# Mutations in a minibinder against a Vibrio ishigakensis MaoC-like domain-containing protein

The target is a MaoC-like domain-containing protein from Vibrio ishigakensis.

Target sequence: MFLTPYFVQENNQFHFTRAQASNFAKGIAGDFNPIHDEDNSRFCVPGDLLFAVMLQQEGISRSMEFTFSGMVTEGTELHINHESEENKAVVDENDKVYLACTVRAKTVRMPSLSKK

Starting binder sequence: SNDEEEAEDLLIALIVLLLAEAAGGRLSPDPRALKEKSARAFEGYEVTMIYRDKDGNEISAADVLMQKGSTITLIVEN

Modelled complex:
Amino acid sequence: MFLTPYFVQENNQFHFTRAQASNFAKGIAGDFNPIHDEDNSRFCVPGDLLFAVMLQQEGISRSMEFTFSGMVTEGTELHINHESEENKAVVDENDKVYLACTVRAKTVRMPSLSKK
Amino acid sequence: SNDEEEAEDLLIALIVLLLAEAAGGRLSPDPRALKEKSARAFEGYEVTMIYRDKDGNEISAADVLMQKGSTITLIVEN
Repeated sequence: MFLTPYFVQENNQFHFTRAQASNFAKGIAGDFNPIHDEDNSRFCVPGDLLFAVMLQQEGISRSMEFTFSGMVTEGTELHINHESEENKAVVDENDKVYLACTVRAKTVRMPSLSKK
Repeated sequence: SNDEEEAEDLLIALIVLLLAEAAGGRLSPDPRALKEKSARAFEGYEVTMIYRDKDGNEISAADVLMQKGSTITLIVEN
């Protein structure tokens, strides 16, 4: 629930507003890069926010590898596509991948923090 | 419960670790409560984060967040 103020979730989809992403960057991460300003025409969601949301949704395993492959913009509807038990990715409605995760070793599992 | 609270505390600790490394040791205006939770969440866990570019070279946490093809490797051991 730590991340609740910083994204919008409905069912199995989520997205970010400019205000939410900007507030996370400046208020939590101390990241004042202008690309995260609400009024920037080249606005993007900070990568650490996207990483944090994916980790919250999918839980923590003993060994995980995350690969960044795209910059999220405000309002992009995202969901997590599970290609297998070990391979999952944050994708948009066109199947573009923004962040992929490979679970390399399982351990005592942490419960998911999502509402599922 | 305690399992859900412990998982949330560990999540917060991992996020705070990434944020602190990306900031190069500078504190954000409001991370203090997050740091206190992260200290409690690390009890009994060893956490490793490794940041690499698309070619496999180690890079900074700040750079990993801004590069296409970059990776974060996360290892959590107890």

All structures and binding effects described here are computed predictions, not measurements.

## Helix 1, helix 3 and neighbouring segments

The first design carries the binder mutations A7->N + I15->V, both in helix 1, and scores about level with the starting sequence. A7 rests against target M110, whereas the polar N7 only grazes target I60. V15 keeps the contacts of I15 with target F2 and A52, suggesting that a smaller hydrophobic side chain suffices there. The starting binder remains the parent sequence, the best so far and the basis for new mutations.

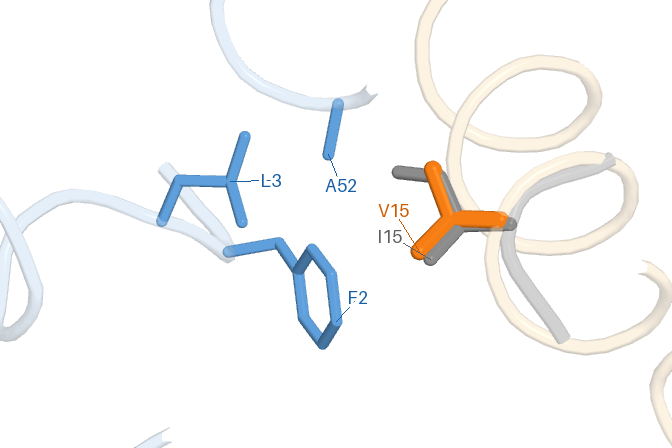
I15->V beside target F2, L3 and A52, with the old side chain in gray, the new one in orange and target residues in blue. The close-ups each come from a single predicted structure, whose polar contacts are dashed; the description keeps to bonds found in a majority of the models.

L19->M + I75->R leaves predicted binding essentially unchanged. In helix 1, M19 lies against target F24, I28, A29 and D48 just as leucine does, consistent with an exchange between similar nonpolar side chains. Position 75, in strand 2, only brushes target R62 and S63 as either isoleucine or arginine. Neither mutation is kept.

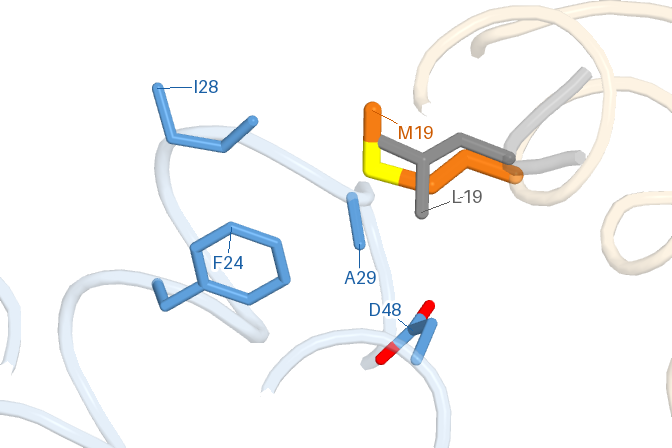
L19->M with target F24, I28, A29 and D48.

I15->R + L65->V is predicted to weaken binding and is discarded. I15 contacts target F2 and A52, and L65, in helix 3, contacts target G47, D48 and F68. Neither replacement holds a stable contact, and the binder shifts on the target. A charge may suit the nonpolar site at position 15 poorly, and valine may be too short at 65, but the two effects cannot be separated.

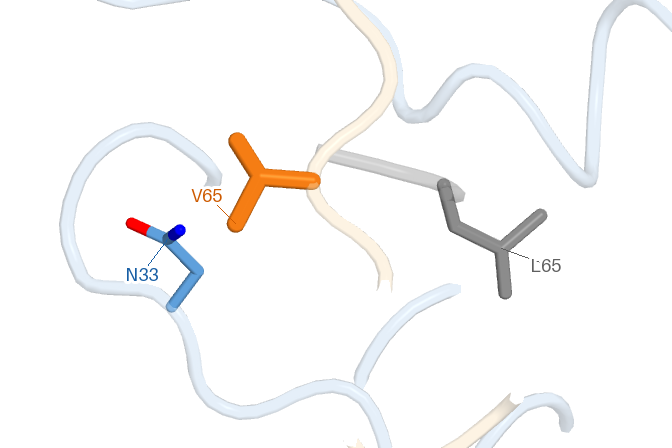
L65->V near target N33, with the old binder superimposed on the new pose.

With Q67->H, in the loop after helix 3, the design scores on a par with the parent sequence and is not adopted. Both side chains make only marginal contact with target F68, so the imidazole ring probably has little to act on.

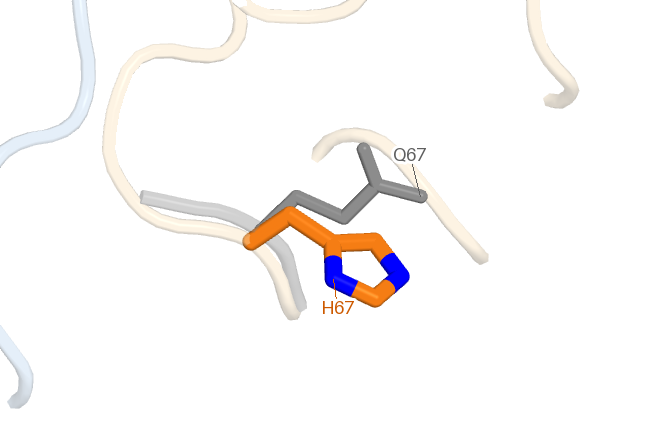
Q67->H, with no target residue near enough to be shown.

I15->M + S28->A has no appreciable effect on predicted binding. M15 retains target A52 but trades target F2 for D48, while the loop mutation removes the faint contacts of S28 with target residues 27 to 30. Methionine, like valine, appears to be an adequate hydrophobic substitute at position 15. The parent sequence stands.

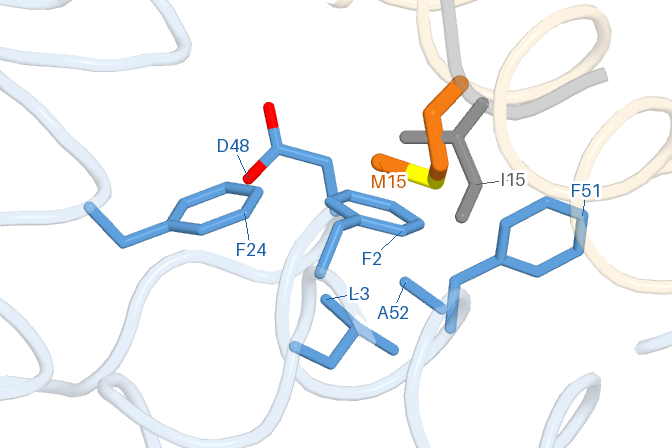
I15->M among target F2, L3, F24, D48, F51 and A52.

## Helix 2 and strand 2

A41->Q, in helix 2, is predicted to strengthen binding. Neither residue has a persistent target contact. Elsewhere, binder E8 gains packing against target M1 and loses a hydrogen bond to the backbone of target F2, but the same exchange accompanies the neutral Q67->H, so the contacts do not explain the gain. This design becomes the parent sequence.

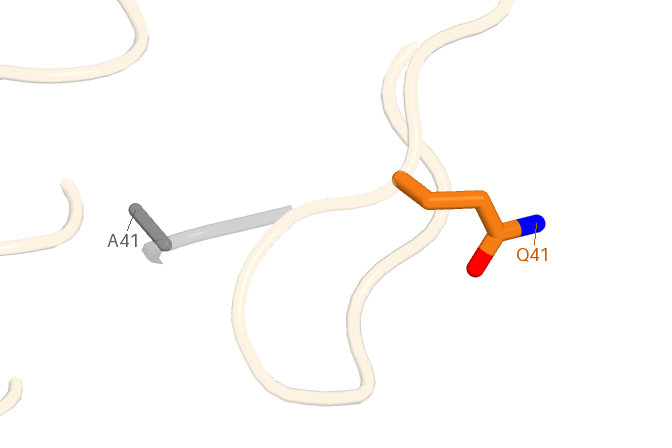
A41->Q, with the old binder superimposed on the new pose and no target residue within drawing range.

The I75->T design scores much like its parent sequence and is set aside. Threonine, like isoleucine, barely reaches target R62 and S63, which suggests that this strand side chain contributes little. The pose does move, with binder L11 exchanging target L55 for I60.

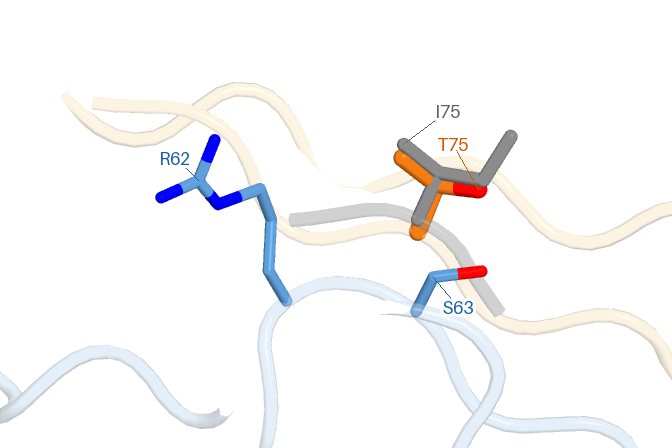
I75->T next to target R62 and S63.

## Helix 1, helix 2 and the loop between them

L18->I, in helix 1, is predicted to diminish binding sharply and is not retained. L18 sits against target D48 and F51, whereas I18 keeps only F51. Along the same helix, binder L10, L14 and L19 lose their respective contacts with target I60, L55 and I28. Isoleucine matches leucine in size but branches closer to the backbone, which may disturb how the whole helix seats.

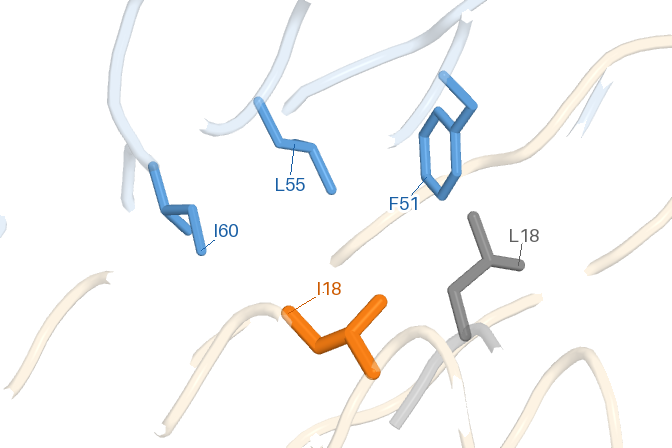
L18->I with target F51, L55 and I60, the old binder overlaid on the new pose.

The loop mutation R26->Y neither boosts nor diminishes predicted binding noticeably. Arginine forms a salt bridge with target D31, while tyrosine instead lies against target G30 and F32 in a shifted pose. The new packing may offset the lost charge pair. R26 stays in the parent sequence.

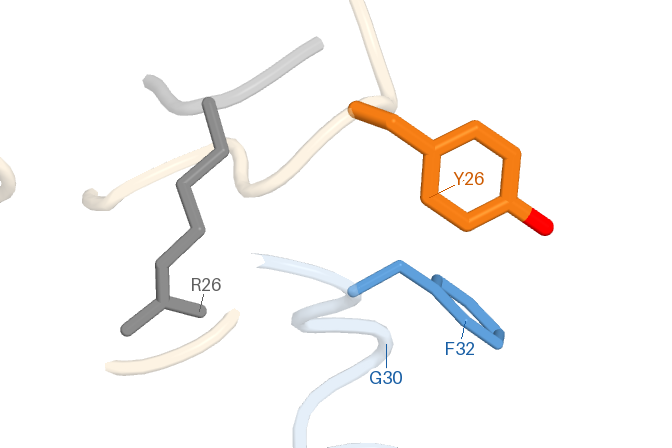
R26->Y with target G30 and F32, the old binder overlaid on the new pose.

E8->R + P31->M scores far above the parent sequence. In helix 1, E8 contacts target M1, whereas R8 only skims target M110. In helix 2, P31 has no lasting target contact, but M31 reaches the hydrophobic target I28. The binder also repositions: its E6, D9 and L11 gain contacts with target L113, M1 and I60, respectively, and L11 leaves target Q56.

The added nonpolar contact, the removal of a proline from a helix or the charge reversal could each favor this arrangement, and neither mutation is tested alone. Both join Q41 in the new parent sequence.

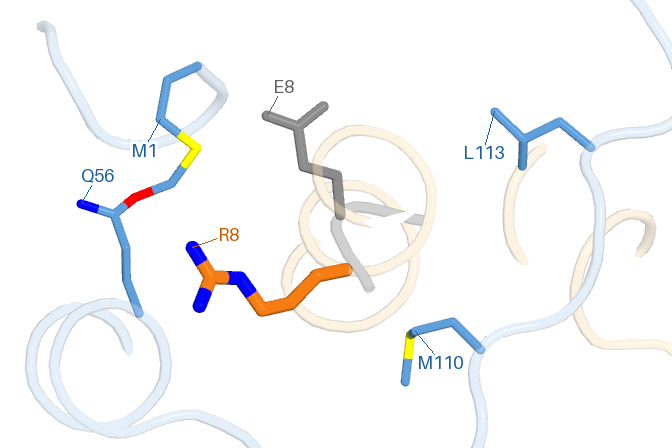
E8->R with target M1, Q56, M110 and L113.

Predicted binding holds steady with G25->A, in the loop after helix 1. Alanine settles against target G30, which glycine scarcely touches. However, binder R26 loses its backbone hydrogen bond to that residue, and binder L27 leaves target A29. These losses may cancel the gains, which include a hydrogen bond from binder D9 to the backbone of target F2. The mutation is dropped.

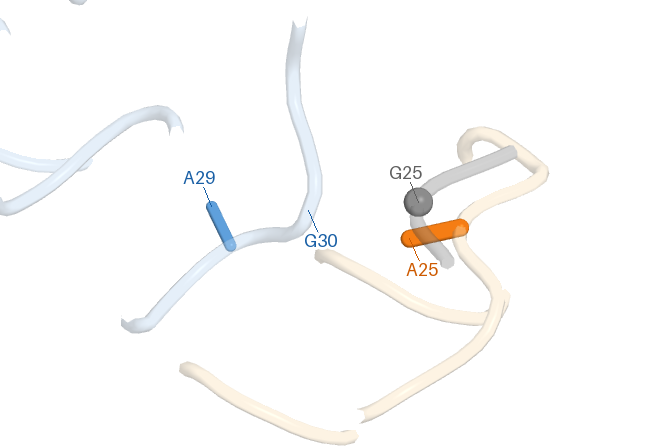
G25->A beside target A29 and G30.

## The strand pairing and the target's C-terminal tail

S70->T, in strand 2, scores about the same as the parent sequence and is not kept. Either residue forms a hydrogen bond with target F68 from backbone to backbone, an interaction that an extra methyl group would not be expected to alter.

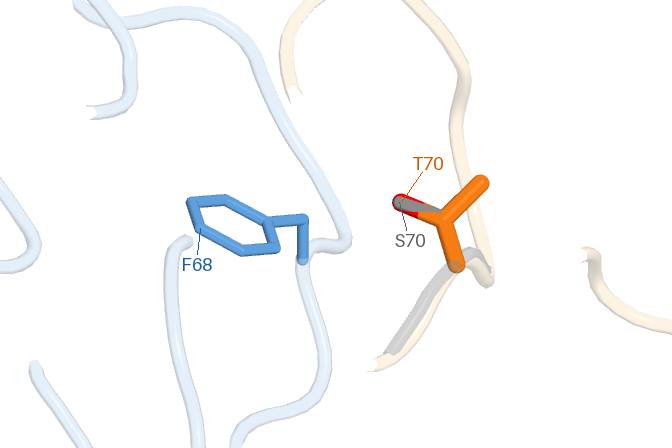
S70->T beside target F68.

I75->A + V76->Y makes little difference to predicted binding. A75 remains at the fringe of target R62 and S63, and Y76 preserves both valine's backbone hydrogen bond to target R62 and its packing against target V108. Binder Q41 and Y45 lose contacts with target S114 and V108, respectively, at no evident net cost. The pairing seems to rest mainly on the backbone. Neither mutation is carried forward.

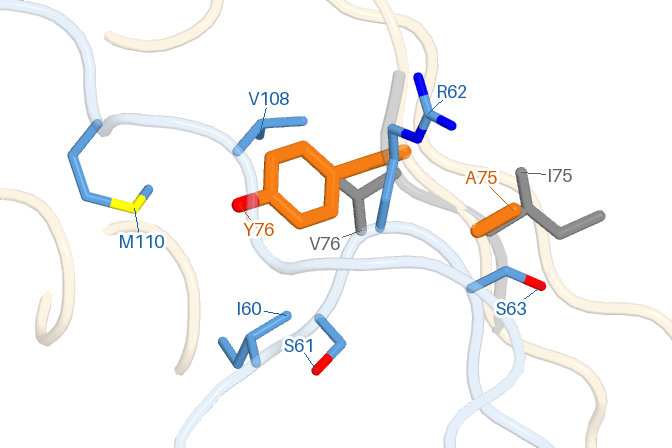
I75->A + V76->Y with target I60, S61, R62, S63, V108 and M110.

Q41->A restores the starting residue in helix 2 and scores level with the parent sequence. In the current pose, Q41 hydrogen-bonds to target S114, including its backbone, whereas alanine only grazes target P111 and L113. Those bonds therefore appear dispensable, and the earlier benefit of glutamine may depend on the surrounding sequence or pose. With no gain from reverting, Q41 stays.

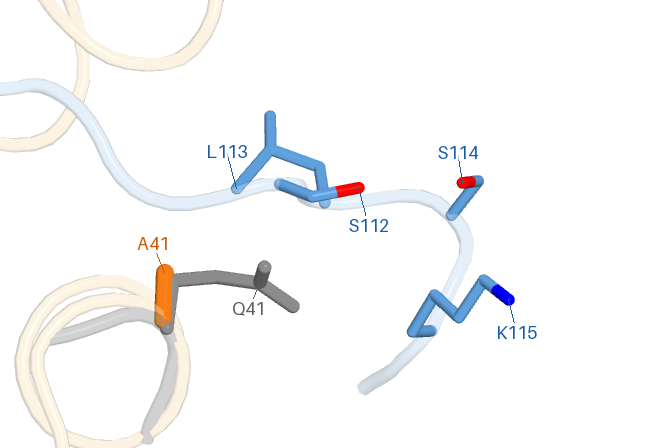
Q41->A near target S112, L113, S114 and K115.

## The surfaces around target G30 and D48

The loop mutation L27->F is predicted to leave binding much as it is. Both side chains lie against target A29, so the larger ring finds no new partner, while binder L17 and Y45 lose contact with target I28 and V108, respectively. Leucine is retained.

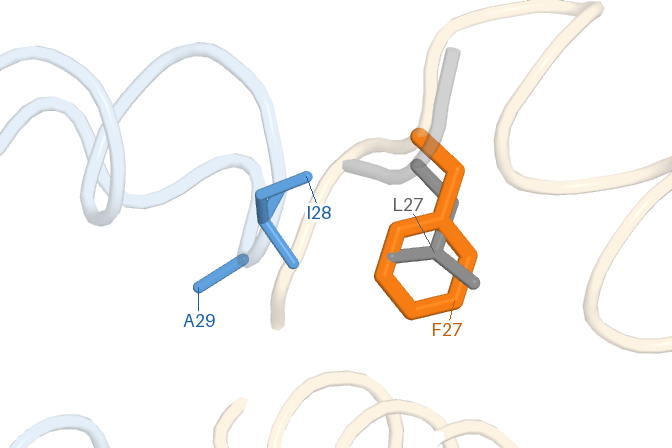
L27->F beside target I28 and A29.

For R26->M, in the same loop, the design scores close to the parent sequence, which stays in place. The backbone hydrogen bond to target G30 survives, and methionine adds contact with target F32. Together with the earlier tyrosine variant, this suggests that position 26 does not need a positive charge.

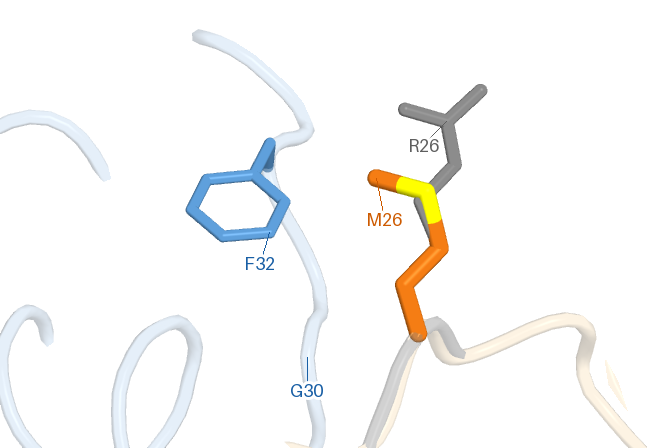
R26->M beside target G30 and F32.

L10->F + L65->W, in helices 1 and 3, produces no clear change in predicted binding. F10 packs against target L113, which L10 hardly reaches. W65 keeps leucine's contacts with target G47, D48 and F68 and adds target F51, but binder I72 loses target F68. The added bulk may redistribute packing more than improve it, and the pair is not adopted.

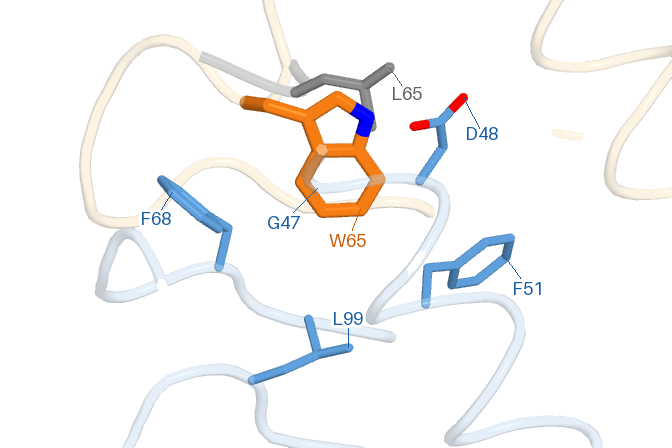
L65->W among target G47, D48, F51, F68 and L99.

L65->R scores neither clearly above nor below the parent sequence, and L65 is kept. Arginine gives up leucine's packing against target G47 and F68 but forms salt bridges with target D31 and D48. The site has both nonpolar and acidic groups, so charge pairing may compensate for the lost hydrophobic contact.

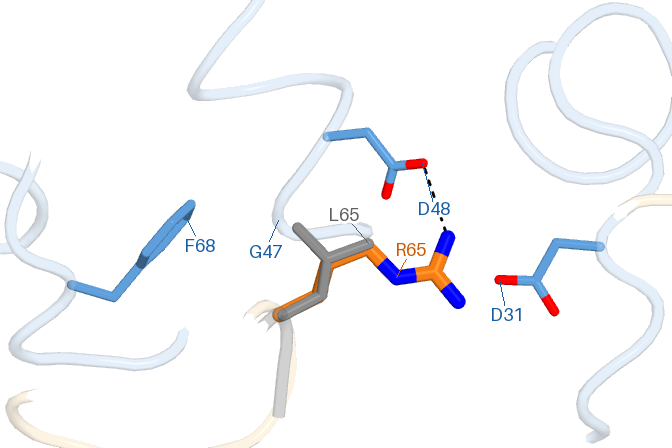
L65->R with target D31, G47, D48 and F68.

With L27->P, predicted binding is about the same, and the mutation is not taken up. Leucine's packing against target A29 gives way to glancing contacts with target I28, A29 and G30, and binder K37 comes near the like-charged target K116. Tolerance of both proline and phenylalanine implies that this loop side chain matters little.

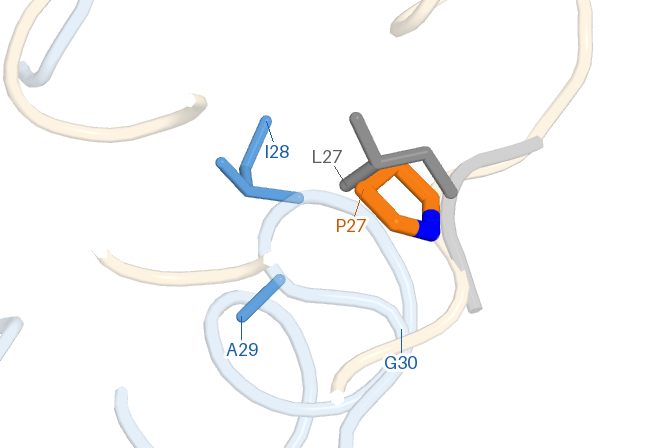
L27->P beside target I28, A29 and G30.

## The interface as a whole

The best design carries E8->R + P31->M + A41->Q. It scores far above the starting sequence, and its interface is predicted with confidence.

Final binder sequence: SNDEEEARDLLIALIVLLLAEAAGGRLSPDMRALKEKSARQFEGYEVTMIYRDKDGNEISAADVLMQKGSTITLIVEN

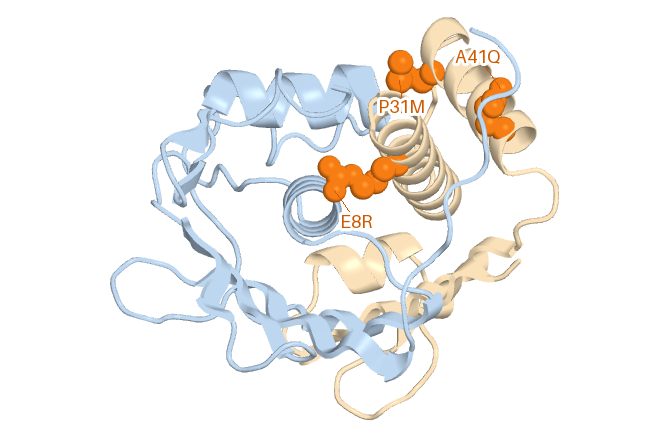
The final complex, with the target in pale blue, the binder in pale orange and the side chains that differ from the start as orange spheres.

The predictions favor a binder that combines a hydrophobic helix face with a paired strand. In the final model, binder L11, I15, V16 and L19 cover a largely nonpolar surface that includes target F2, F24, F51, A52, L55, I60 and M110. Binder G69, S70, I72, L74 and V76 form backbone hydrogen bonds along target F68, F66, M64 and R62, with the nonpolar I72 and L74 also packing against target phenylalanines. The substitutions tried at binder positions 70, 75 and 76 bring no advantage.

Arginine at binder position 8 and methionine at 31 are favored as a pair, with the methionine against target I28. Glutamine at 41 helps in the starting sequence but appears optional once that pair is present. Binder position 15 accepts isoleucine, valine or methionine in the starting pose, and position 19 accepts leucine or methionine. Position 65 accommodates leucine, tryptophan or arginine, all long enough to reach target D48, while loop positions 26 and 27 tolerate varied chemistry.

The predictions argue against combining arginine at binder position 15 with valine at 65, and most strongly against replacing leucine with isoleucine at 18. Both results come from before the binder repositions, and L18 is not among the final model's main contacts, but keeping that leucine and a nonpolar face on helix 1 remains the best-supported choice.